# Substitutions in a minibinder against an ArsR family regulator

The target, an ArsR family transcriptional regulator from Methanosarcinaceae (possibly just one domain): MYPIELANPKITGKWEDFFKVLSDETRLRILMLLNQRELCVCEICQILDLPQPKVSRHLAKMRDLDIVRGKKEDQWVFYYLNIADPLFKGIIQQMAENSQHHPLVCKDMEQLAEKESSGTMCARIKDKIGENS

The starting design, a 78-residue minibinder: GEEELEKVIRELARLLFENAKSFSQTYIYGKLIAAFLKHVKKDGNAFKKLKELVEKGDVKEIIKYLIKIKRKIEEEDQ

Folding the sequences together gives this model.
């Protein structure tokens, strides 16, 4: 017996995929970093201390769902959050508030700050662009 | 229709994630909702029950129900 609202299984599949993104700790860590600023793959790998193939697979999944996008700038691809859905946007903000004392997320934010202060970030074309992260 | 499903899922997510107190709860709630959406493809009455619980707004009962559904799926796969 089917509920009226579930006659189209493709619709429930779309929402299932969305919530699967939120069910993986590594993807959540990536989302918390990108909530702070745009980052290239190598920066994400260094901050999370994870191999690039693993990070790239997670980024590809989120890119397929249009949650993140990449923009090419010189030799680098910079990833950023592309969240239009108000529900998803609210969830991301709630996660950021709930994670401010989480040890793993705090360590990730500390590593980001160290890279920013030590000048080991990937070079950007514009030294004074309006993209503040 | 699609509109009713979307309304219920949006309210479900709002209730759970607004009540998440930790990074781990966000992760767990994502798992529970994803598992439910997979299950509901096979059991249309599950959506009706979820809708009733969401309308009441009782987060504890919603979580309890989603855990029950997840366990039911695991038992059927045995």
């Amino acid at each position: 017996m089917y509920p009226i609202e579930l006659a189209n299984p493709k619709i429930t599949g779309k929402w299932e995929d969305f919530f699967k993104v939120l069910s993986d700790e590594t993807r959540l860590r990536i989302l918390m970093l990108l909530n702070q600023r745009e980052l290239c793959v190598c920066e994400i790998c260094q901050i999370l201390d994870l191999p690039q193939p693993k990070v790239s697979r997670h980024l590809a999944k989120m890119r397929d769902l249009d949650i993140v996008r990449g923009k090419k700038e010189d030799q680098w691809v910079f990833y950023y959050l592309n969240i239009a859905d108000p529900l998803f946007k609210g969830i991301i903000q709630q996660m950021a508030e709930n994670s401010q004392h989480h040890p793993l997320v705090c360590k990730d934010m500390e590593q980001l700050a160290e890279k920013e202060s030590s000048g080991t970030m990937c070079a950007r074309i514009k030294d004074k662009i309006g993209e503040n992260s | 229709g699609e509109e009713e499903l979307e309304k219920v899922i949006r309210e479900l997510a709002r209730l759970l994630f607004e009540n998440a107190k930790s990074f781990s709860q966000t992760y767990i709630y994502g798992k529970l909702i994803a598992a439910f959406l997979k299950h509901v493809k096979k059991d249309g009455n599950a959506f009706k029950k979820l809708k009733e619980l969401v309308e009441k707004g009782d987060v504890k009962e919603i979580i309890k129900y989603l855990i029950k559904i997840k366990r039911k799926i695991e038992e059927e796969d045995q």

The site was mostly helical. The binder's first two helices lay against a hydrophobic patch that included target Trp15, Phe19, Leu22, Leu87, Ile91 and Met95, bordered by the target's acidic Glu16, Asp24 and Asp85. Every structure and outcome here came from computation, not from an assay.

## Trial 1: E6R, Y27V and K41Q

Binder Glu6 started against target Trp15, and Tyr27 against target Ser23 and Asp24. Binder Lys41 touched target Thr12 and formed a salt bridge with Glu16. The variant showed a gain in predicted affinity and became the best design so far.

Arg6 kept the Trp15 contact and took over a salt bridge to target Asp85 from binder Arg10. Val27 retained the tyrosine's partners, while Gln41 traded its salt bridge for a hydrogen bond to target Thr12 and contact with Pro9. Replacing an acid near Asp85 plausibly helped, but the three effects could not be separated.

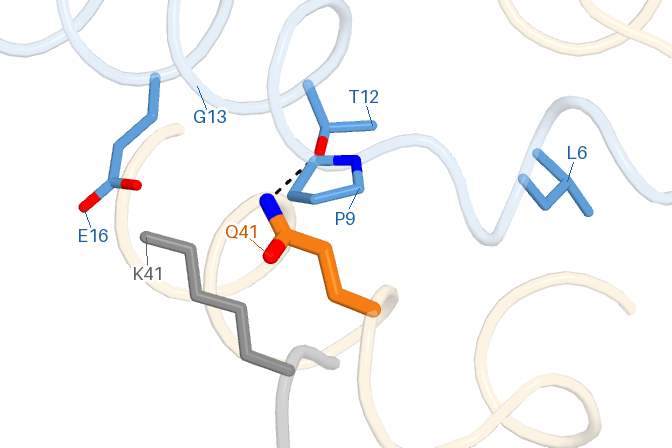
K41Q near target Pro9, Thr12 and Glu16, with the old side chain gray, the new one orange and target residues blue. Dashes in these pictures mark polar contacts in a single prediction; the description keeps to bonds found in a majority of the models.

## Trial 2: T26M

In the updated model, binder Thr26 rested against target Leu28. Methionine helped predicted binding and was carried forward.

Met26 reached target Met95 and Ser99. Nearby, binder Val27 picked up target Glu25, while binder Phe23 lost target His102. A long, flexible, nonpolar side chain probably filled this space better than a short, polar one.

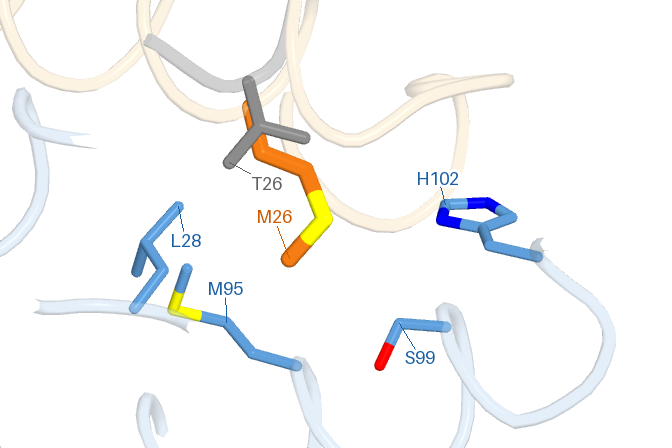
T26M among target Leu28, Met95, Ser99 and His102.

## Trial 3: A13L

Binder Ala13 sat against target Phe19 and Ile91. With A13L, modelled binding came out far weaker than for the best design so far, and the leucine was dropped.

Leu13 touched the same two residues, but binder Arg14 lost target Gln94 and binder Phe17 lost target Ile91. The larger side chain likely wedged the helix away. A hydrophobic patch does not necessarily have room for more bulk.

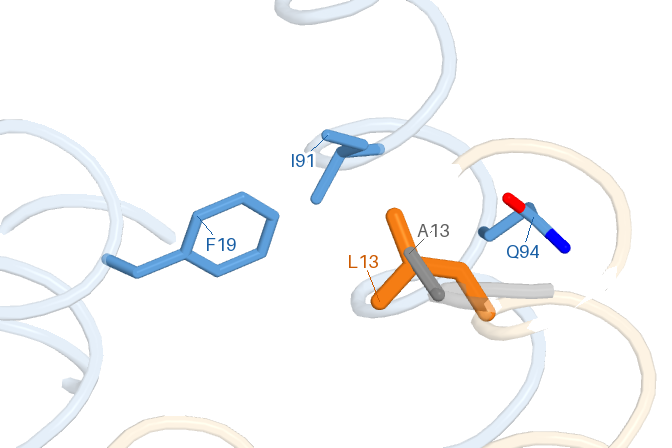
A13L beside target Phe19, Ile91 and Gln94.

## Trial 4: E2R, R14F and A20G

Binder Glu2 touched target Ile11, Arg14 lay against target Gln94 with a backbone hydrogen bond, and Ala20 grazed target His102. In silico, the combination looked like a large downgrade and was discarded.

Arg2 stayed on Ile11, Phe14 kept only the hydrogen bond, and Gly20 made a backbone hydrogen bond to target Asn98. Binder Phe17, Met26 and Val27 each lost a contact, suggesting that the loosening spread beyond the substituted positions.

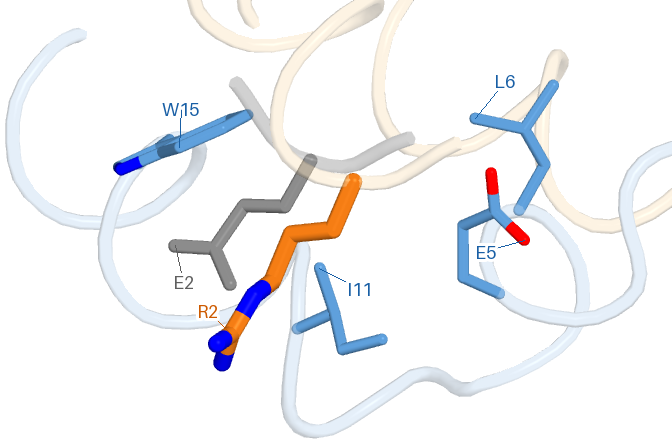
E2R near target Glu5, Leu6, Ile11 and Trp15.

## Trial 5: R6Q, L37V and K42S

Binder Arg6 touched target Trp15 and paired with Asp85, Leu37 covered target Trp15, Glu16 and Phe19, and Lys42 met target Tyr2. Predicted binding suffered, so none was kept.

Gln6 lost the salt bridge, Val37 exchanged target Phe19 for Thr12, and Ser42 had no stable partner. The missing charge and the shorter hydrophobic side chain were both plausible causes.

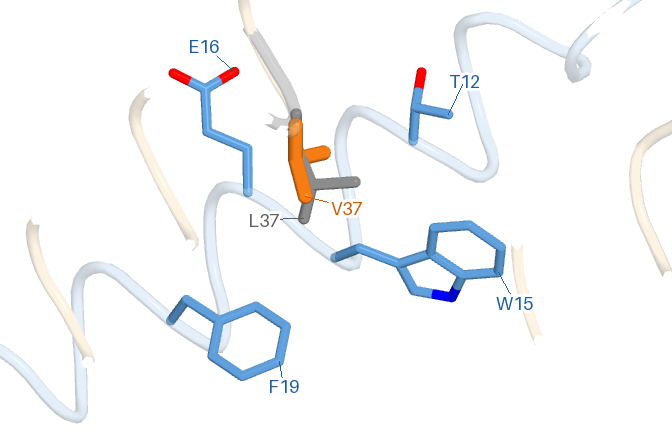
L37V near target Thr12, Trp15, Glu16 and Phe19.

## Trial 6: A13L, G30S and K31I

Binder Ala13 faced target Phe19 and Ile91, Gly30 skimmed target Phe19 and Ser23, and Lys31 touched that same serine. The prediction classed this mutant as strongly affinity-reducing, and it was set aside.

Ser30 contacted target Leu22 and Ser23, and all three new residues made backbone hydrogen bonds. However, binder Arg14 and Phe17 lost the same contacts as with A13L alone. Leucine could have accounted for the drop, so this said little about the other two substitutions.

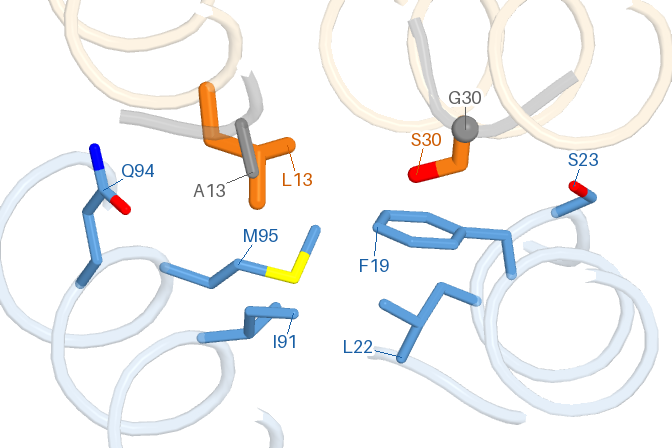
A13L and G30S near target Phe19, Leu22, Ser23, Ile91 and Gln94.

## Trial 7: F47K

Phe47, on the binder's third helix, touched target Leu6. The variant showed essentially no change in computed affinity, and phenylalanine stayed.

Lys47 found no lasting partner, and binder Leu5 also let go of target Leu6. Contacts near the target's N-terminus apparently contributed little.

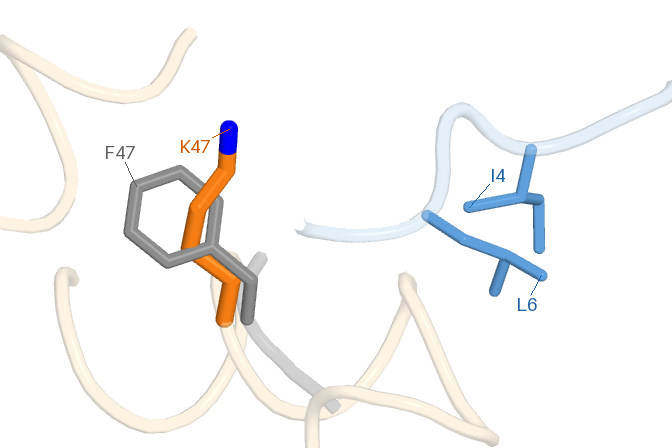
F47K near target Ile4 and Leu6.

## Trial 8: F23S, D43Y and F47L

Binder Phe23 nestled among target Leu28, Arg29, Met32, Ser99, Leu104 and Val105. Binder Asp43 brushed target Tyr2, and Phe47 touched target Leu6. These substitutions left predicted binding about the same and were not adopted.

Ser23 hydrogen-bonded to target Glu25 and His102, as did binder Ser24 and Ser22, respectively. Tyr43 had no steady partner, and Leu47 only grazed target Ile4. The new polar network may have offset the loss of the aromatic ring.

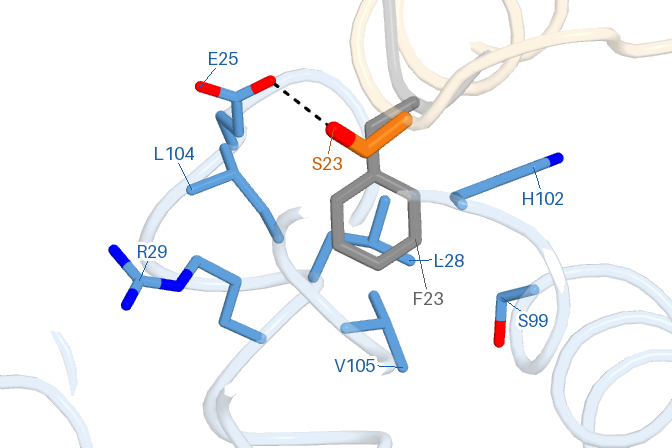
F23S among target Glu25, Leu28, Arg29, His102 and Val105.

## Trial 9: R10K

Binder Arg10 lay against target Leu87. With lysine, modelled binding came out about equal to the best design so far, which was retained.

Lys10 made the same contact, probably because both side chains have a nonpolar stem that can rest on a leucine.

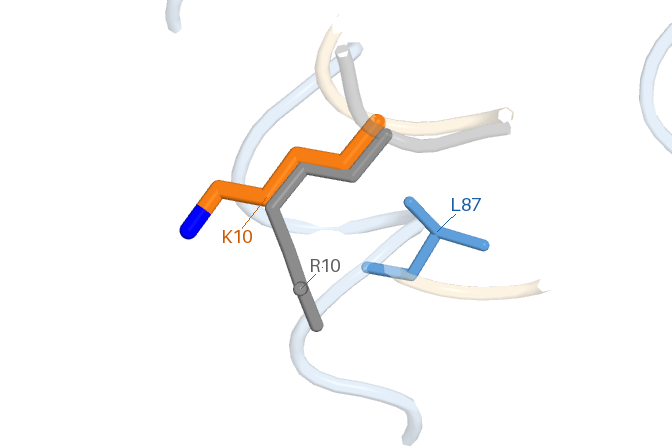
R10K beside target Leu87.

## Trial 10: R6V, K31Y and K38V

Binder Arg6 engaged target Trp15 and Asp85, Lys31 touched target Ser23, and Lys38 touched target Glu16. Computationally, this was a major downgrade, and it went no further.

The binder shifted its pose, leaving Val6 on target Leu87, Tyr31 just reaching target Phe19, and Val38 on target Ile11. Removing three positive charges from a site bordered by acids may have disfavored the original placement.

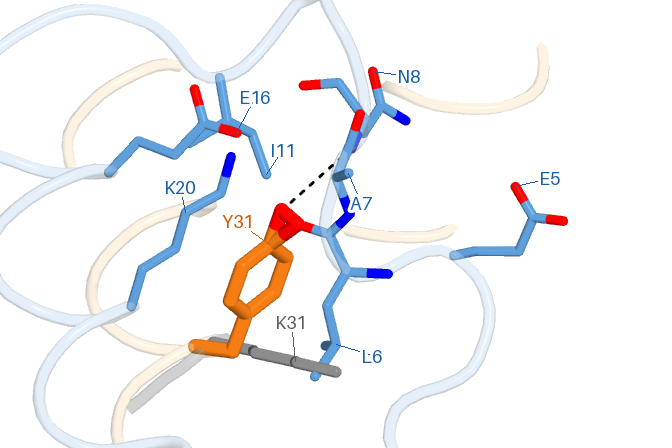
K31Y with the old binder laid onto the new pose, showing target Leu6, Ile11, Glu16 and Lys20.

## Trial 11: E4T, F17M and K21M

Binder Phe17 contacted target Leu22, Ile91 and Met95, with a backbone hydrogen bond to Asn98. Binder Glu4 and Lys21 only skimmed target Leu6 and His102, respectively. Predicted binding weakened, and the variant was dropped.

Met17 kept Met95 and the hydrogen bond but exchanged Leu22 and Ile91 for target Gln94. Thr4 had no partner, and Met21 remained marginal. Losing the ring from the hydrophobic patch seemed the likeliest cause, though it was not isolated.

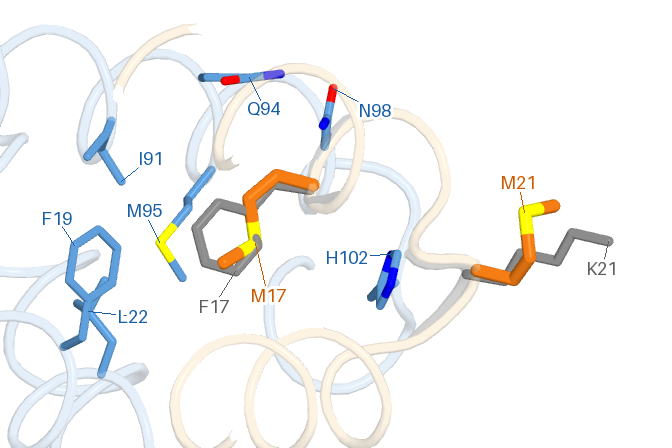
F17M and K21M near target Leu22, Ile91, Met95 and His102.

## Trial 12: K42R

Binder Lys42 touched target Tyr2 and shared a backbone hydrogen bond with it. The mutant was classed as affinity-neutral in the model, so lysine remained.

Arg42 had no persistent target contact. The Tyr2 interaction therefore looked dispensable, making K42S a weaker suspect in trial 5.

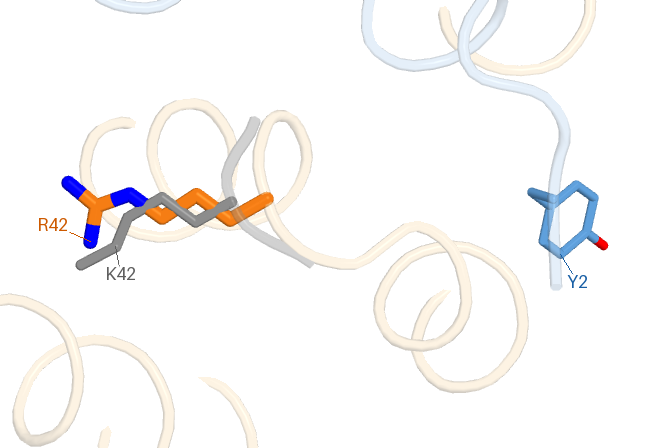
K42R near target Tyr2.

## Trial 13: E2D, V27Q and Q41K

Binder Glu2 touched target Ile11, Val27 spanned target Ser23, Asp24 and Glu25, and Gln41 met target Pro9 and hydrogen-bonded to Thr12. This variant showed a large loss in predicted affinity and was discarded.

Asp2 bonded to the backbone of target Asn8, Gln27 moved to target Leu28, and Lys41 kept only faint contacts, without regaining its original salt bridge. Binder Arg14 also lost target Gln94. Several contacts slipped together, so no single substitution could be blamed.

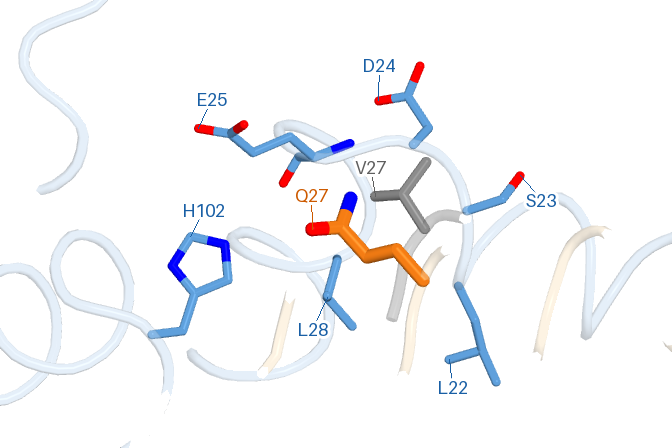
V27Q near target Ser23, Asp24, Glu25 and Leu28.

## Trial 14: E4Q, R14P and D43Y

Binder Arg14 had its contact and backbone hydrogen bond with target Gln94, while Glu4 and Asp43 lightly touched target Leu6 and Tyr2, respectively. The substitutions hurt predicted binding and were not kept.

Pro14 still touched Gln94 but lost the hydrogen bond, and neither Gln4 nor Tyr43 held a contact. Proline lacks a backbone NH and tends to distort helices, which made it the leading suspect.

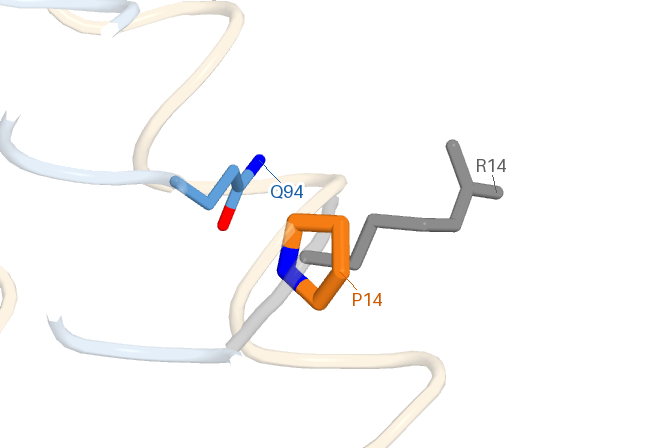
R14P beside target Gln94.

## Trial 15: Q41R

Binder Gln41 touched target Pro9 and Thr12, hydrogen-bonding to the latter. With arginine, computed binding roughly matched the best design so far, and glutamine stayed.

Arg41 preserved those interactions and added a salt bridge to target Glu16. Exposed salt bridges often yield little because both charges must give up water, which may have applied here.

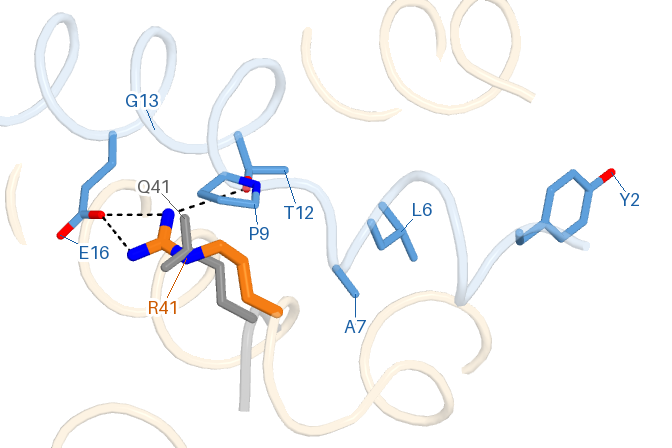
Q41R near target Pro9, Thr12 and Glu16.

## Trial 16: L5K, R14H and K42M

Binder Leu5 touched target Leu6 and Trp15, Arg14 engaged target Gln94, and Lys42 met target Tyr2. In silico, this looked like a severe downgrade, and it was set aside.

Lys5 kept only Trp15, Met42 lost Tyr2, and His14 added a hydrogen bond to Gln94. Similar peripheral losses had been tolerated before, so the contacts did not explain the size of the drop.

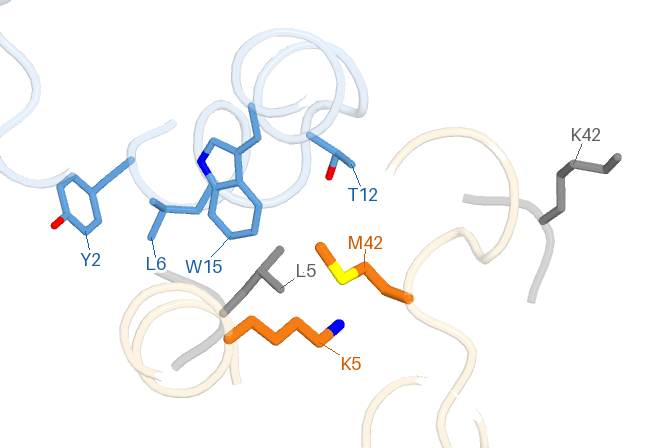
L5K and K42M near target Tyr2, Leu6, Thr12 and Trp15.

## Trial 17: R10E

Binder Arg10 rested on target Leu87. Predicted binding was essentially unaffected by the charge reversal, and arginine was retained.

Glu10 still touched Leu87, while binder Glu2 gained contacts with target Leu6 and Ala7. Together with R10K, this suggested that charge mattered little at position 10.

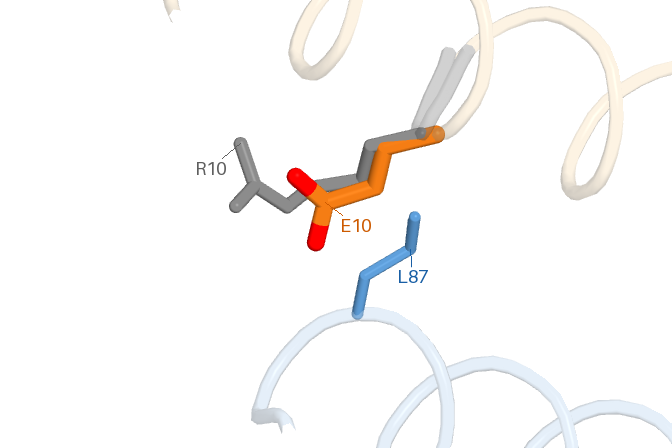
R10E beside target Leu87.

## Trial 18: E18T, G30A and N45E

Binder Glu18 brushed target Gln94 and Asn98, Gly30 skimmed target Phe19 and Ser23, and Asn45 had no steady partner. The model classed this mutant as affinity-enhancing, and it became the best design so far.

Ala30 settled against target Leu22 and Ser23, and binder Met26 gained target Asn98. Thr18 stayed marginal, and Glu45 made no lasting contact. Alanine may have filled a small gap while stabilizing the helix, although its effect was not tested alone.

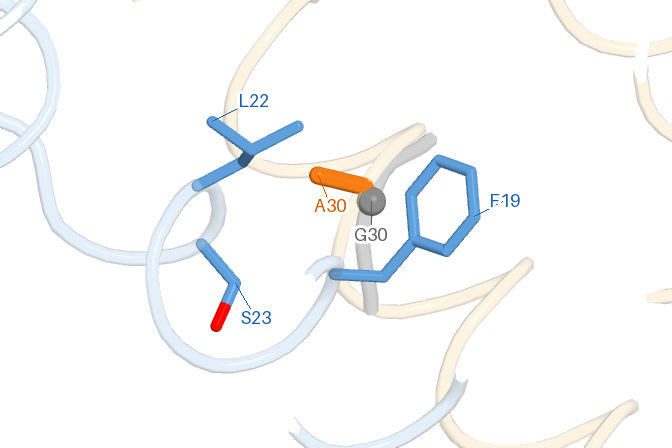
G30A near target Phe19, Leu22 and Ser23.

## Trial 19: E4D, L5E and K38Y

Binder Glu4 grazed target Leu6, Leu5 touched target Trp15, and Lys38 touched target Glu16. The variant showed no real change in predicted affinity and was not carried forward.

Asp4 had no stable partner, while Glu5 and Tyr38 kept their predecessors' contacts. Binder Gln41 switched its hydrogen bond from target Thr12 to Glu16. These edge positions seemed to accept quite different side chains.

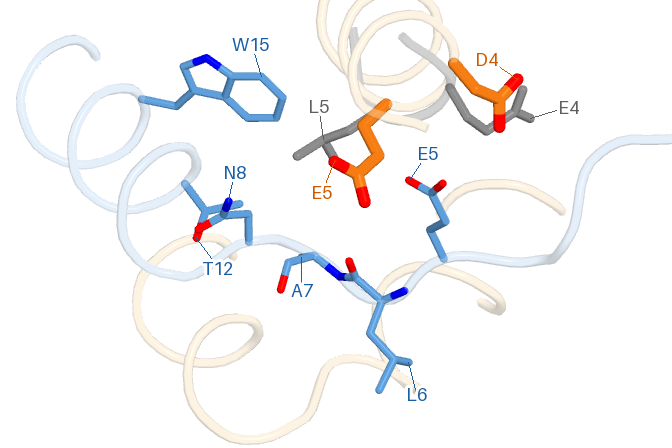
L5E and E4D near target Leu6, Thr12 and Trp15.

## The resulting design

The overall best came from trial 18 and carried E6R, E18T, T26M, Y27V, G30A, K41Q and N45E. It was predicted to bind far better than the starting design, with a confidently modelled interface.

Its sequence: GEEELRKVIRELARLLFTNAKSFSQMVIYAKLIAAFLKHVQKDGEAFKKLKELVEKGDVKEIIKYLIKIKRKIEEEDQ

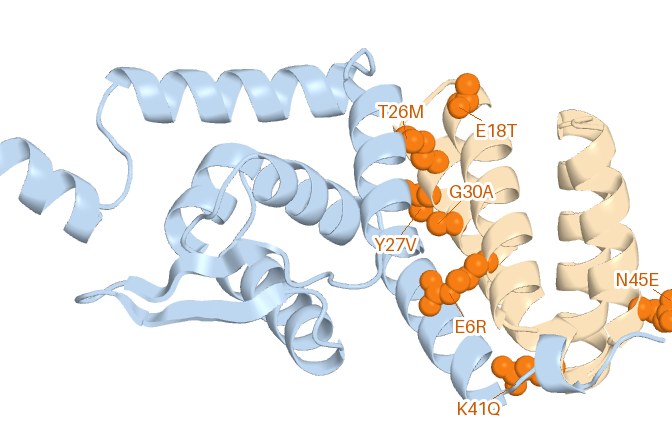
The final complex, with the target pale blue, the binder pale orange and side chains that differ from the start as orange spheres.

## What this target wants from a binder

The predictions favored a close hydrophobic fit along target Trp15, Phe19, Ile91 and Met95, supplied by binder Ile9, Ala13, Phe17, Met26, Ile33, Ala34 and Leu37. Single substitutions gave the clearest guidance: position 26 preferred a long, nonpolar methionine, and position 13 needed to stay small. Grouped substitutions suggested an aromatic ring at 17, leucine at 37 and compact residues at 27 and 30.

Around that core, the models favored binder Arg6 paired with target Asp85, Arg14 beside target Gln94, and glutamine or arginine at 41 to hydrogen-bond with target Thr12. Binder positions 10, 42 and 47 tolerated the single substitutions tried. Binder Phe23 had an extensive pocket, though a variant with serine there fared similarly.

The main thing to avoid was crowding position 13. Every variant that replaced Arg6 or Arg14 also had weaker predicted binding, although each carried other substitutions. Extra hydrogen bonds or salt bridges did not reliably improve the predictions.